The target was the NusG-like N-terminal domain-containing protein from Candidatus Accumulibacter.

Target sequence: MSLTASTASPWYVCLCKPRRESFAVRKLEEQGYDVFLPLLTQWEKTRDGWKQQQQVMFPRYCFLRCGRPGQSIAPIRSTPGISGLVRFGNVPATLDEAVLEALRSLTEQQARAVAGRDCPFRAGDTVDIASGPLKGMSGIVSAVAAERVTVMLSLLGREKPVALPAAHLTLA

Starting minibinder sequence: GIAELEKEYKALKKRLSELEEEFMEATGDKKTQLEIMLEIRRVSKKLTAMPKKFEKARKEEARAAQ

Here is the predicted structure of the unmutated complex.
């Protein structure tokens, strides 16, 4: 446990303009605030295969605290990309530190689980073949190597491993 | 249709406002704040999807009117 929590600032809840969350975070960080924008990784199927894309876990929200003693929260509402602070009357809402750390841990765990992977498929997944000469068949993934996925298919009463491009598959 | 989507949008906005108030009331209660945040996520995701739903509904109404 750190002996120095050099700021006693609570974590505040910011409302961001829609789809401007990352922009707003950069502008807040430029002012010296500590900012947390929880992101989750999603798989997006593109023409060229699967890509990892980050999405904001709480659309329109980010969390911040003053980065130094005595820093004012007054400039936050005039920051580009910000609609304001969540508040009730004149009292800004605050986020318990433990809640923020739980969110941080969750997003870090999710990011580690997908790190280095080229597609969403894992051994044991049931997949459908959506493209190619075996379109319409289903099978169980037996191996994944980069963007090539080996699928166990039942062909003429026998199971046969068939390597397919990940781009041709969907989760069943 | 569009009228039903407008009702849904207003209801989601109202729900989000209620959740923000509940969040404020739960200050100091870690478990409750986390639970409310998870509900805020659910509602916010639905709100973020609304523009696409409106666009689809507008196209369908335009097609039906031709």
């Amino acid at each position: 446990m750190s002996l120095t929590a050099s700021t006693a600032s609570p974590w505040y809840v910011c409302l961001c303009k829609p789809r401007r969350e990352s922009f707003a975070v950069r502008k807040l960080e430029e002012q010296g605030y500590d900012v947390f924008l929880p992101l989750l990784t999603q798989w997006e199927k593109t023409r060229d295969g699967w890509k990892q894309q980050q999405q904001v876990m709480f659309p329109r929200y980010c969390f911040l605290r003053c980065g130094r003693p005595g820093q004012s929260i007054a400039p936050i509402r005039s920051t580009p990309g910000i609609s304001g602070l969540v508040r009730f009357g004149n009292v800004p809402a605050t986020l318990d530190e433990a809640v923020l750390e739980a969110l941080r841990s969750l997003t870090e765990q999710q990011a580690r689980a997908v790190a280095g992977r080229d597609c969403p498929f894992r051994a044991g997944d049931t997949v459908d073949i959506a493209s190619g000469p075996l379109k319409g068949m289903s099978g169980i993934v037996s191996a994944v190597a980069a963007e090539r996925v080996t699928v166990m298919l039942s062909l003429l009463g026998r199971e046969k491993p068939v390597a397919l491009p990940a781009a041709h598959l969907t989760l069943a | 249709g569009i009228a039903e989507l407008e009702k849904e949008y207003k209801a989601l906005k109202k729900r989000l406002s209620e959740l923000e108030e509940e969040f404020m009331e739960a200050t100091g209660d870690k478990k409750t704040q986390l639970e409310i945040m998870l509900e805020i996520r659910r509602v916010s995701k639905k709100l973020t999807a609304m523009p696409k739903k409106f666009e689809k509904a507008r196209k369908e109404e335009a097609r039906a009117a031709q």

All structures and effects on binding were predicted computationally, and none was measured.

## Trial 1: K30S

Lys30, at the start of the binder's second helix, lay against the target's Asp96 and Ala98. With K30S, the modelled interface improved greatly, and the mutation was kept. Ser30 hydrogen-bonded to Asp96 through both side chain and backbone, and the binder's Gly28 added a backbone bond. The small serine probably let this end of the helix settle around the carboxylate.

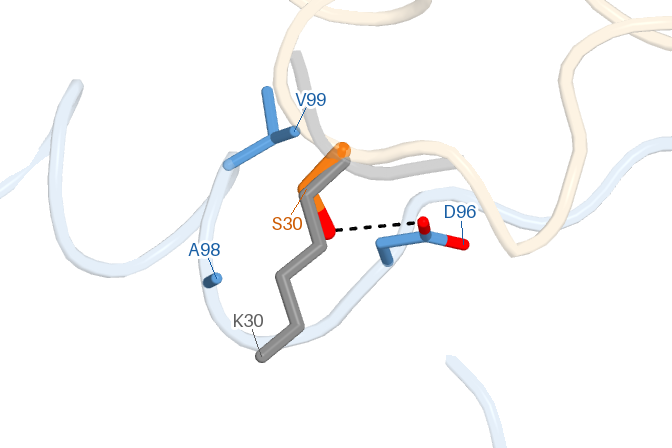
K30S with target Asp96, Ala98 and Val99, showing the old side chain in gray, the new in orange and target residues in blue. The close-ups each come from a single predicted structure, whose polar contacts are dashed; a bond that most other predictions lack is treated as absent in the text.

## Trial 2: S44D

S44D placed an acid in the second helix, where Ser44 rested on target Pro59. The variant scored far below the best design so far. Asp44 formed a salt bridge with target Arg60, but the first helix lost contact with target Val86 and Arg87, suggesting that accommodating the aspartate shifted the binder.

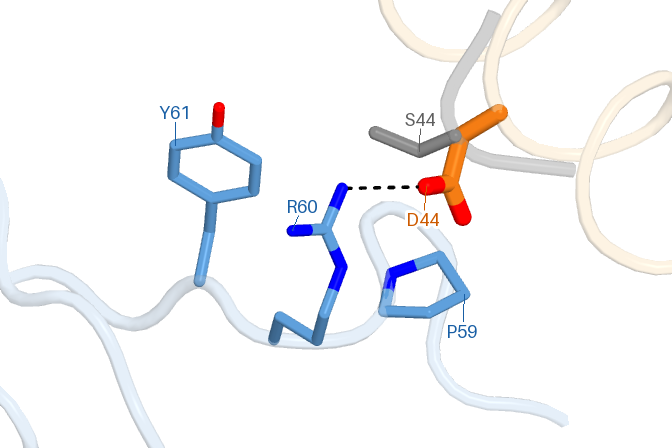
S44D beside target Pro59, Arg60 and Tyr61.

## Trial 3: D29F and I40Y

D29F changed a loop residue that grazed target Asp96, and I40Y enlarged a second-helix residue packed against target Tyr61. The modelled interface deteriorated sharply, leaving no reliable binding pose. Tyrosine may have been too bulky there, though either mutation could have been responsible.

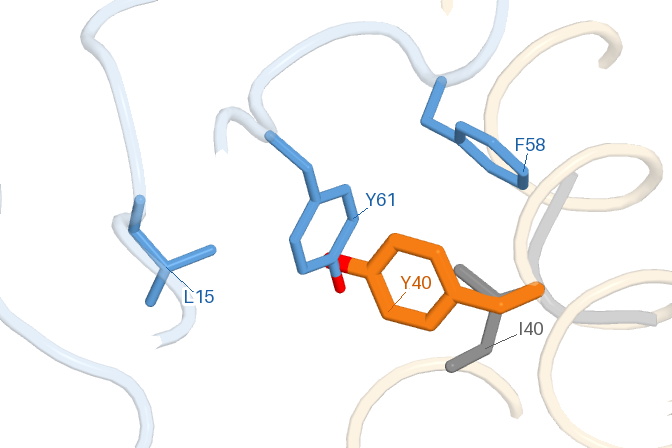
I40Y overlaid on the earlier pose, with target Leu15, Phe58 and Tyr61.

## Trial 4: F23Y

Phe23, in the first helix, nestled among target Val13, Ala93, Thr94 and Leu95. Adding a hydroxyl through F23Y put the variant far below the best design so far. Tyr23 hydrogen-bonded to the Thr94 backbone but left Val13 and Leu95, while binder Gln33 lost its own bond to Thr94. This largely nonpolar pocket apparently could not house the hydroxyl.

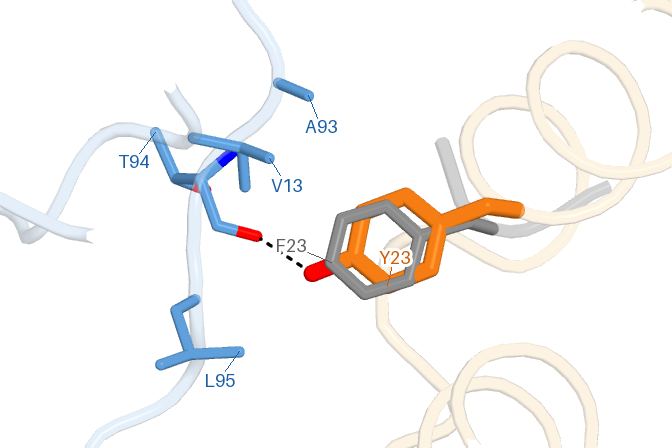
F23Y among target Val13, Ala93, Thr94 and Leu95.

## Trial 5: S30G and R41L

S30G removed the hydroxyl bonded to target Asp96. R41L replaced a second-helix arginine that lay along target Met57 and Phe58 and bonded to the Met57 backbone. The modelled interface deteriorated severely, and the binder could not be placed with confidence. Losing hydrogen bonds at two separate sites was a plausible cause.

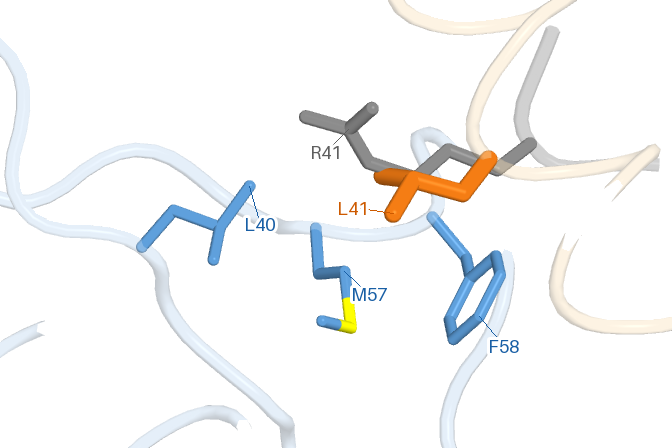
R41L near target Leu40, Met57 and Phe58.

## Trial 6: R41K and S44E

R41K altered the binder's contact with target Met57 and Phe58, and S44E its contact with Pro59. Together they scored far below the best design so far. Lys41 retained the backbone bond but no longer packed against Met57, and Glu44 paired with target Arg60. As with S44D, the Val86 contact vanished, hinting that an acid at binder position 44 was again unhelpful.

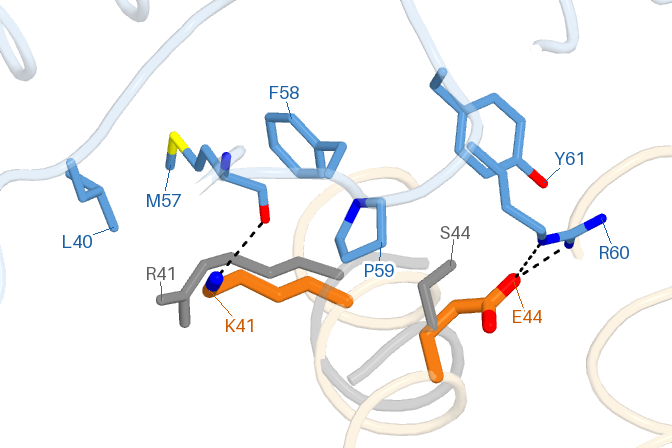
R41K and S44E with target Met57, Phe58, Pro59 and Arg60.

## Trial 7: E20L and L34M

E20L replaced a first-helix glutamate that hydrogen-bonded to target Tyr61 and touched Val86, while L34M changed a second-helix leucine resting on target Val99. The modelled interface deteriorated greatly, and no dependable pose emerged. Leucine's inability to bond with the tyrosine hydroxyl offered one explanation, although Met34 may have contributed.

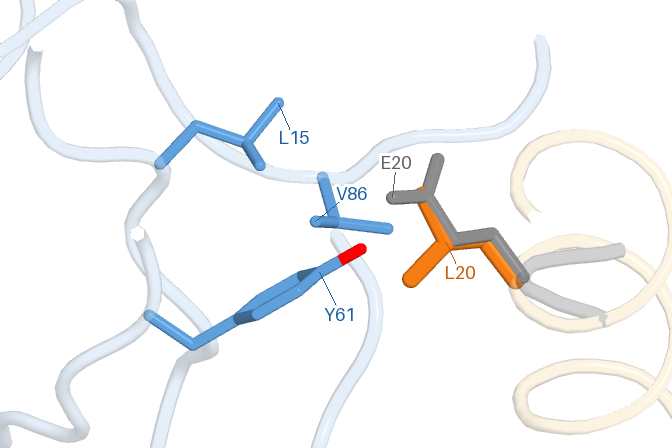
E20L superimposed on the earlier pose, with target Leu15, Tyr61 and Val86.

## Trial 8: E20L and Q33I

Here E20L, facing target Tyr61, accompanied Q33I in the second helix. Gln33 had bonded to the backbone of target Thr94 and Asp96 and touched Leu95. This pair scored far below the best design so far, with the binder's placement uncertain. Both nonpolar replacements probably left polar target groups without partners.

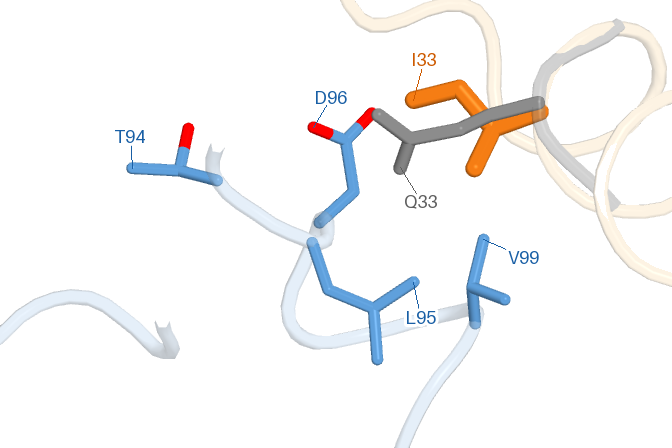
Q33I overlaid on the earlier pose, with target Thr94, Leu95, Asp96 and Val99.

## Trial 9: T27N

Thr27, in the binder's loop, only brushed target Thr94 and Asp96. With T27N, the modelled interface deteriorated. Asn27 gained a hydrogen bond to Thr94 and binder Met24 reached target Pro92, but binder Gln33 lost its packing against Leu95. The new bond may not have repaid that disturbance.

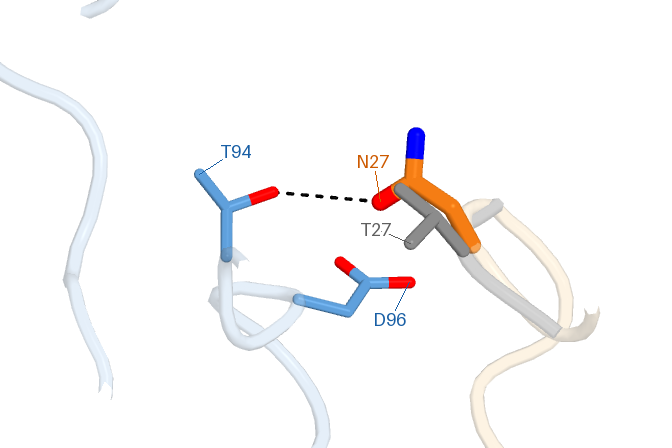
T27N beside target Thr94 and Asp96.

## Trial 10: D29Y and T48Q

D29Y in the loop and T48Q in the second helix replaced residues in marginal contact with target Asp96 and Pro59, respectively. The variant scored about level with the best design so far and was not kept. Gln48 settled against Pro59, while Tyr29 stayed peripheral, suggesting that neither contributed much.

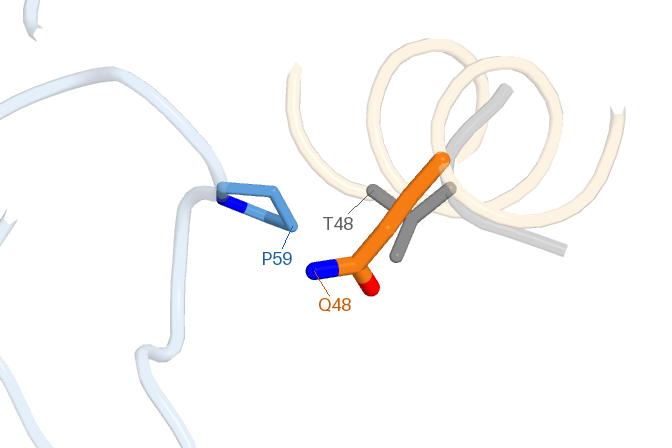
T48Q next to target Pro59.

## Trial 11: K13Q and K52E

K13Q neutralized a first-helix lysine near target Arg60, and K52E reversed the charge of a second-helix residue with no stable target contact. The modelled interface improved, and both mutations were carried forward with K30S. Neither new residue touched the target consistently. Reduced repulsion from Arg60 was a likely reason, though the two effects were not separated.

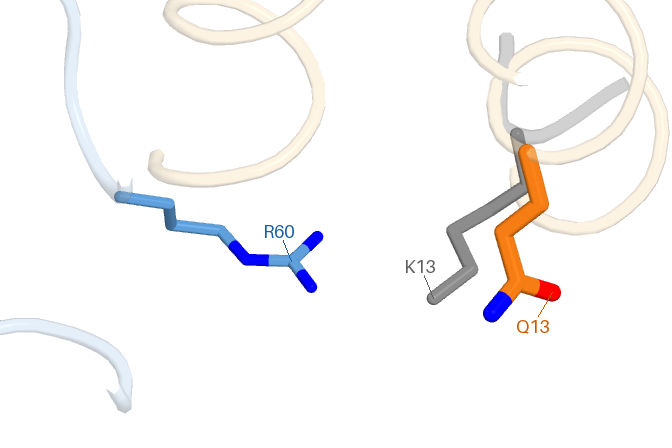
K13Q with target Arg60.

## Trial 12: M24L and M37V

M24L changed a first-helix methionine lying across target Arg87, Phe88, Val91 and Ala93. M37V shortened a second-helix methionine that met target Phe58 and Phe63. The result scored far below the best design so far and lacked a trustworthy pose. These branched replacements may have lacked the necessary reach or flexibility.

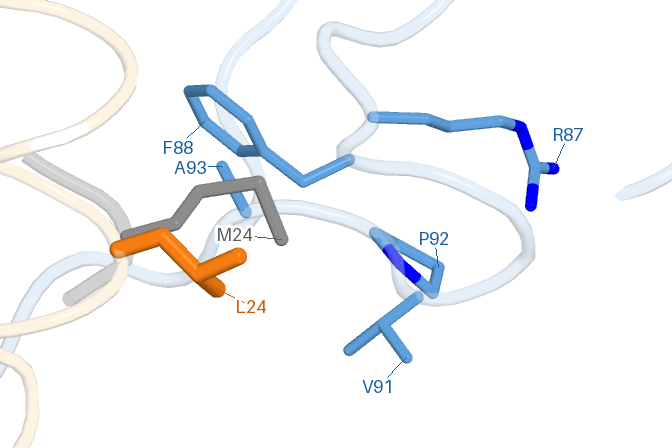
M24L among target Arg87, Phe88, Val91, Pro92 and Ala93.

## Trial 13: E20D

E20D shortened the binder's acid facing target Tyr61 and Val86, and the modelled interface deteriorated. Asp20 preserved both contacts, so these did not explain the result. Binder Met24 lost touch with target Arg87, perhaps because the helix moved to maintain the shorter residue's hydrogen bond.

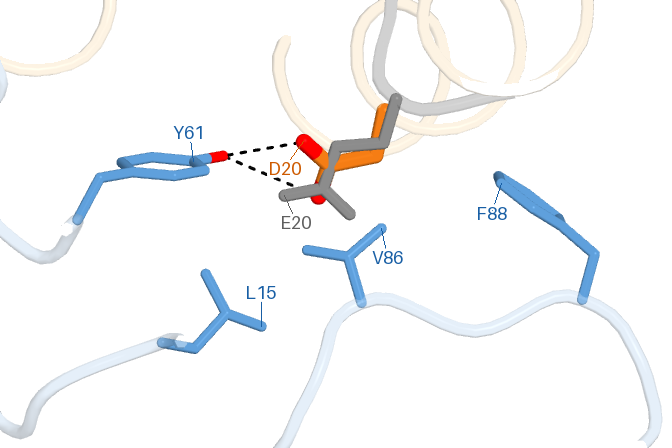
E20D with target Leu15, Tyr61, Val86 and Phe88.

## Trial 14: M37D

M37D introduced a charge where Met37 contacted target Phe58 and Phe63. It scored far below the best design so far, and the prediction gave no convincing arrangement. Burying a carboxylate among aromatic rings probably meant shedding water with no polar partner in return.

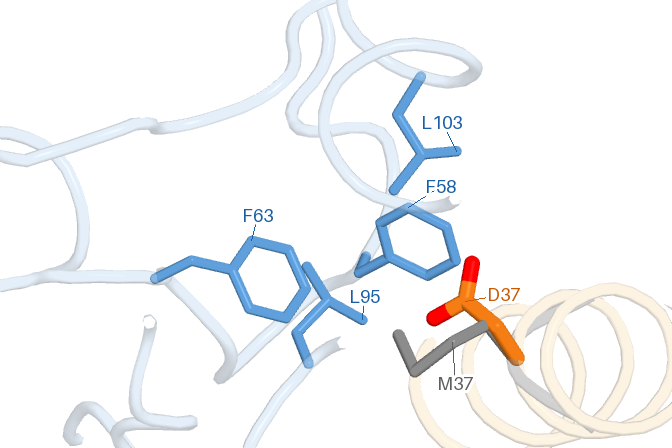
M37D superimposed on the earlier pose, with target Phe58, Phe63, Leu95 and Leu103.

## Trial 15: M37L and P51W

M37L changed the same contact with target Phe58 and Phe63, while P51W replaced a second-helix proline that had no lasting target contact. The pair scored above the best design so far, and both were kept. Leu37 held both phenylalanines, Trp51 reached target Pro18 and Arg19, and binder Leu47 met target Arg60. The gain could have come from this wider surface, from removing a proline from a helix, or from leucine's fit.

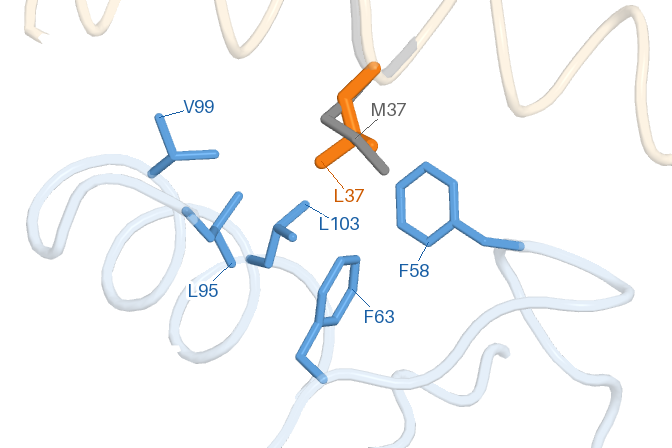
M37L among target Phe58, Phe63, Leu95, Val99 and Leu103.

## Trial 16: L37S and S44I

L37S replaced the leucine against target Phe58 and Phe63, and S44I replaced a serine now hydrogen-bonded to the backbone of target Pro59. The modelled interface deteriorated greatly. Ser37 lost Phe63, Ile44 touched Pro59 without the bond, and the first helix lost packing against target Tyr61 and Val86. Less bulk at one site and more at the other may have tilted the binder.

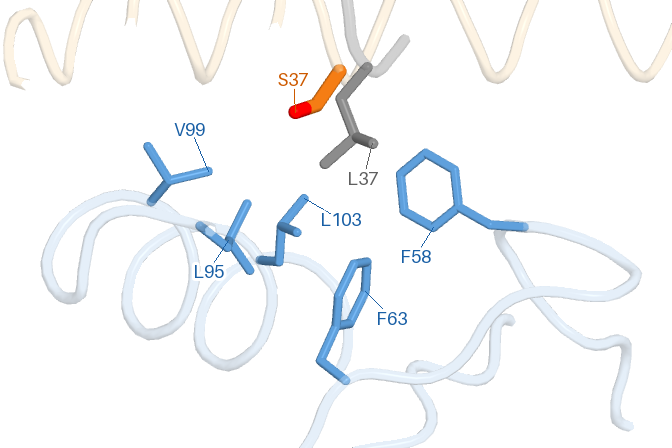
L37S with target Phe58, Phe63, Leu95, Val99 and Leu103.

## What the predictions favored

The best design overall came from trial 15 and carried K13Q, K30S, M37L, P51W and K52E. Its confidently predicted interface scored far above that of the starting design.

Final sequence: GIAELEKEYKALQKRLSELEEEFMEATGDSKTQLEILLEIRRVSKKLTAMWEKFEKARKEEARAAQ

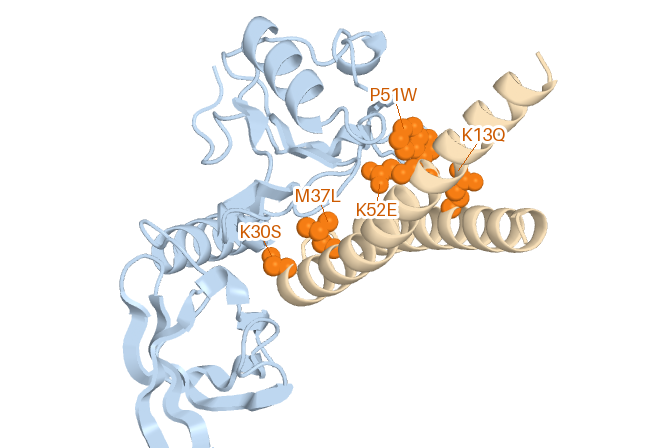
The final complex, with the target pale blue, the binder pale orange and side chains differing from the start as orange spheres.

The predictions favored a nonpolar core on the binder: phenylalanine at 23 against target Val13 and Leu95, methionine at 24 against Phe88, leucine or methionine at 37 against Phe58 and Phe63, and isoleucine at 40 against Tyr61. Around it, binder Glu20 hydrogen-bonded to target Tyr61 and binder Ser30 to target Asp96, while Gln33, Arg41 and a small Ser44 engaged the target's backbone. A neutral residue at binder position 13 and tryptophan at 51 also appeared useful, although these preferences, like those at 24, 33, 40 and 41, rested on paired mutations.

The predictions disfavored a tyrosine at binder position 23, small or polar residues at 37, a shorter or nonpolar residue at 20, and acidic or bulkier residues at 44. A new salt bridge or hydrogen bond was not enough by itself, and tended to fare poorly when the surrounding packing suffered.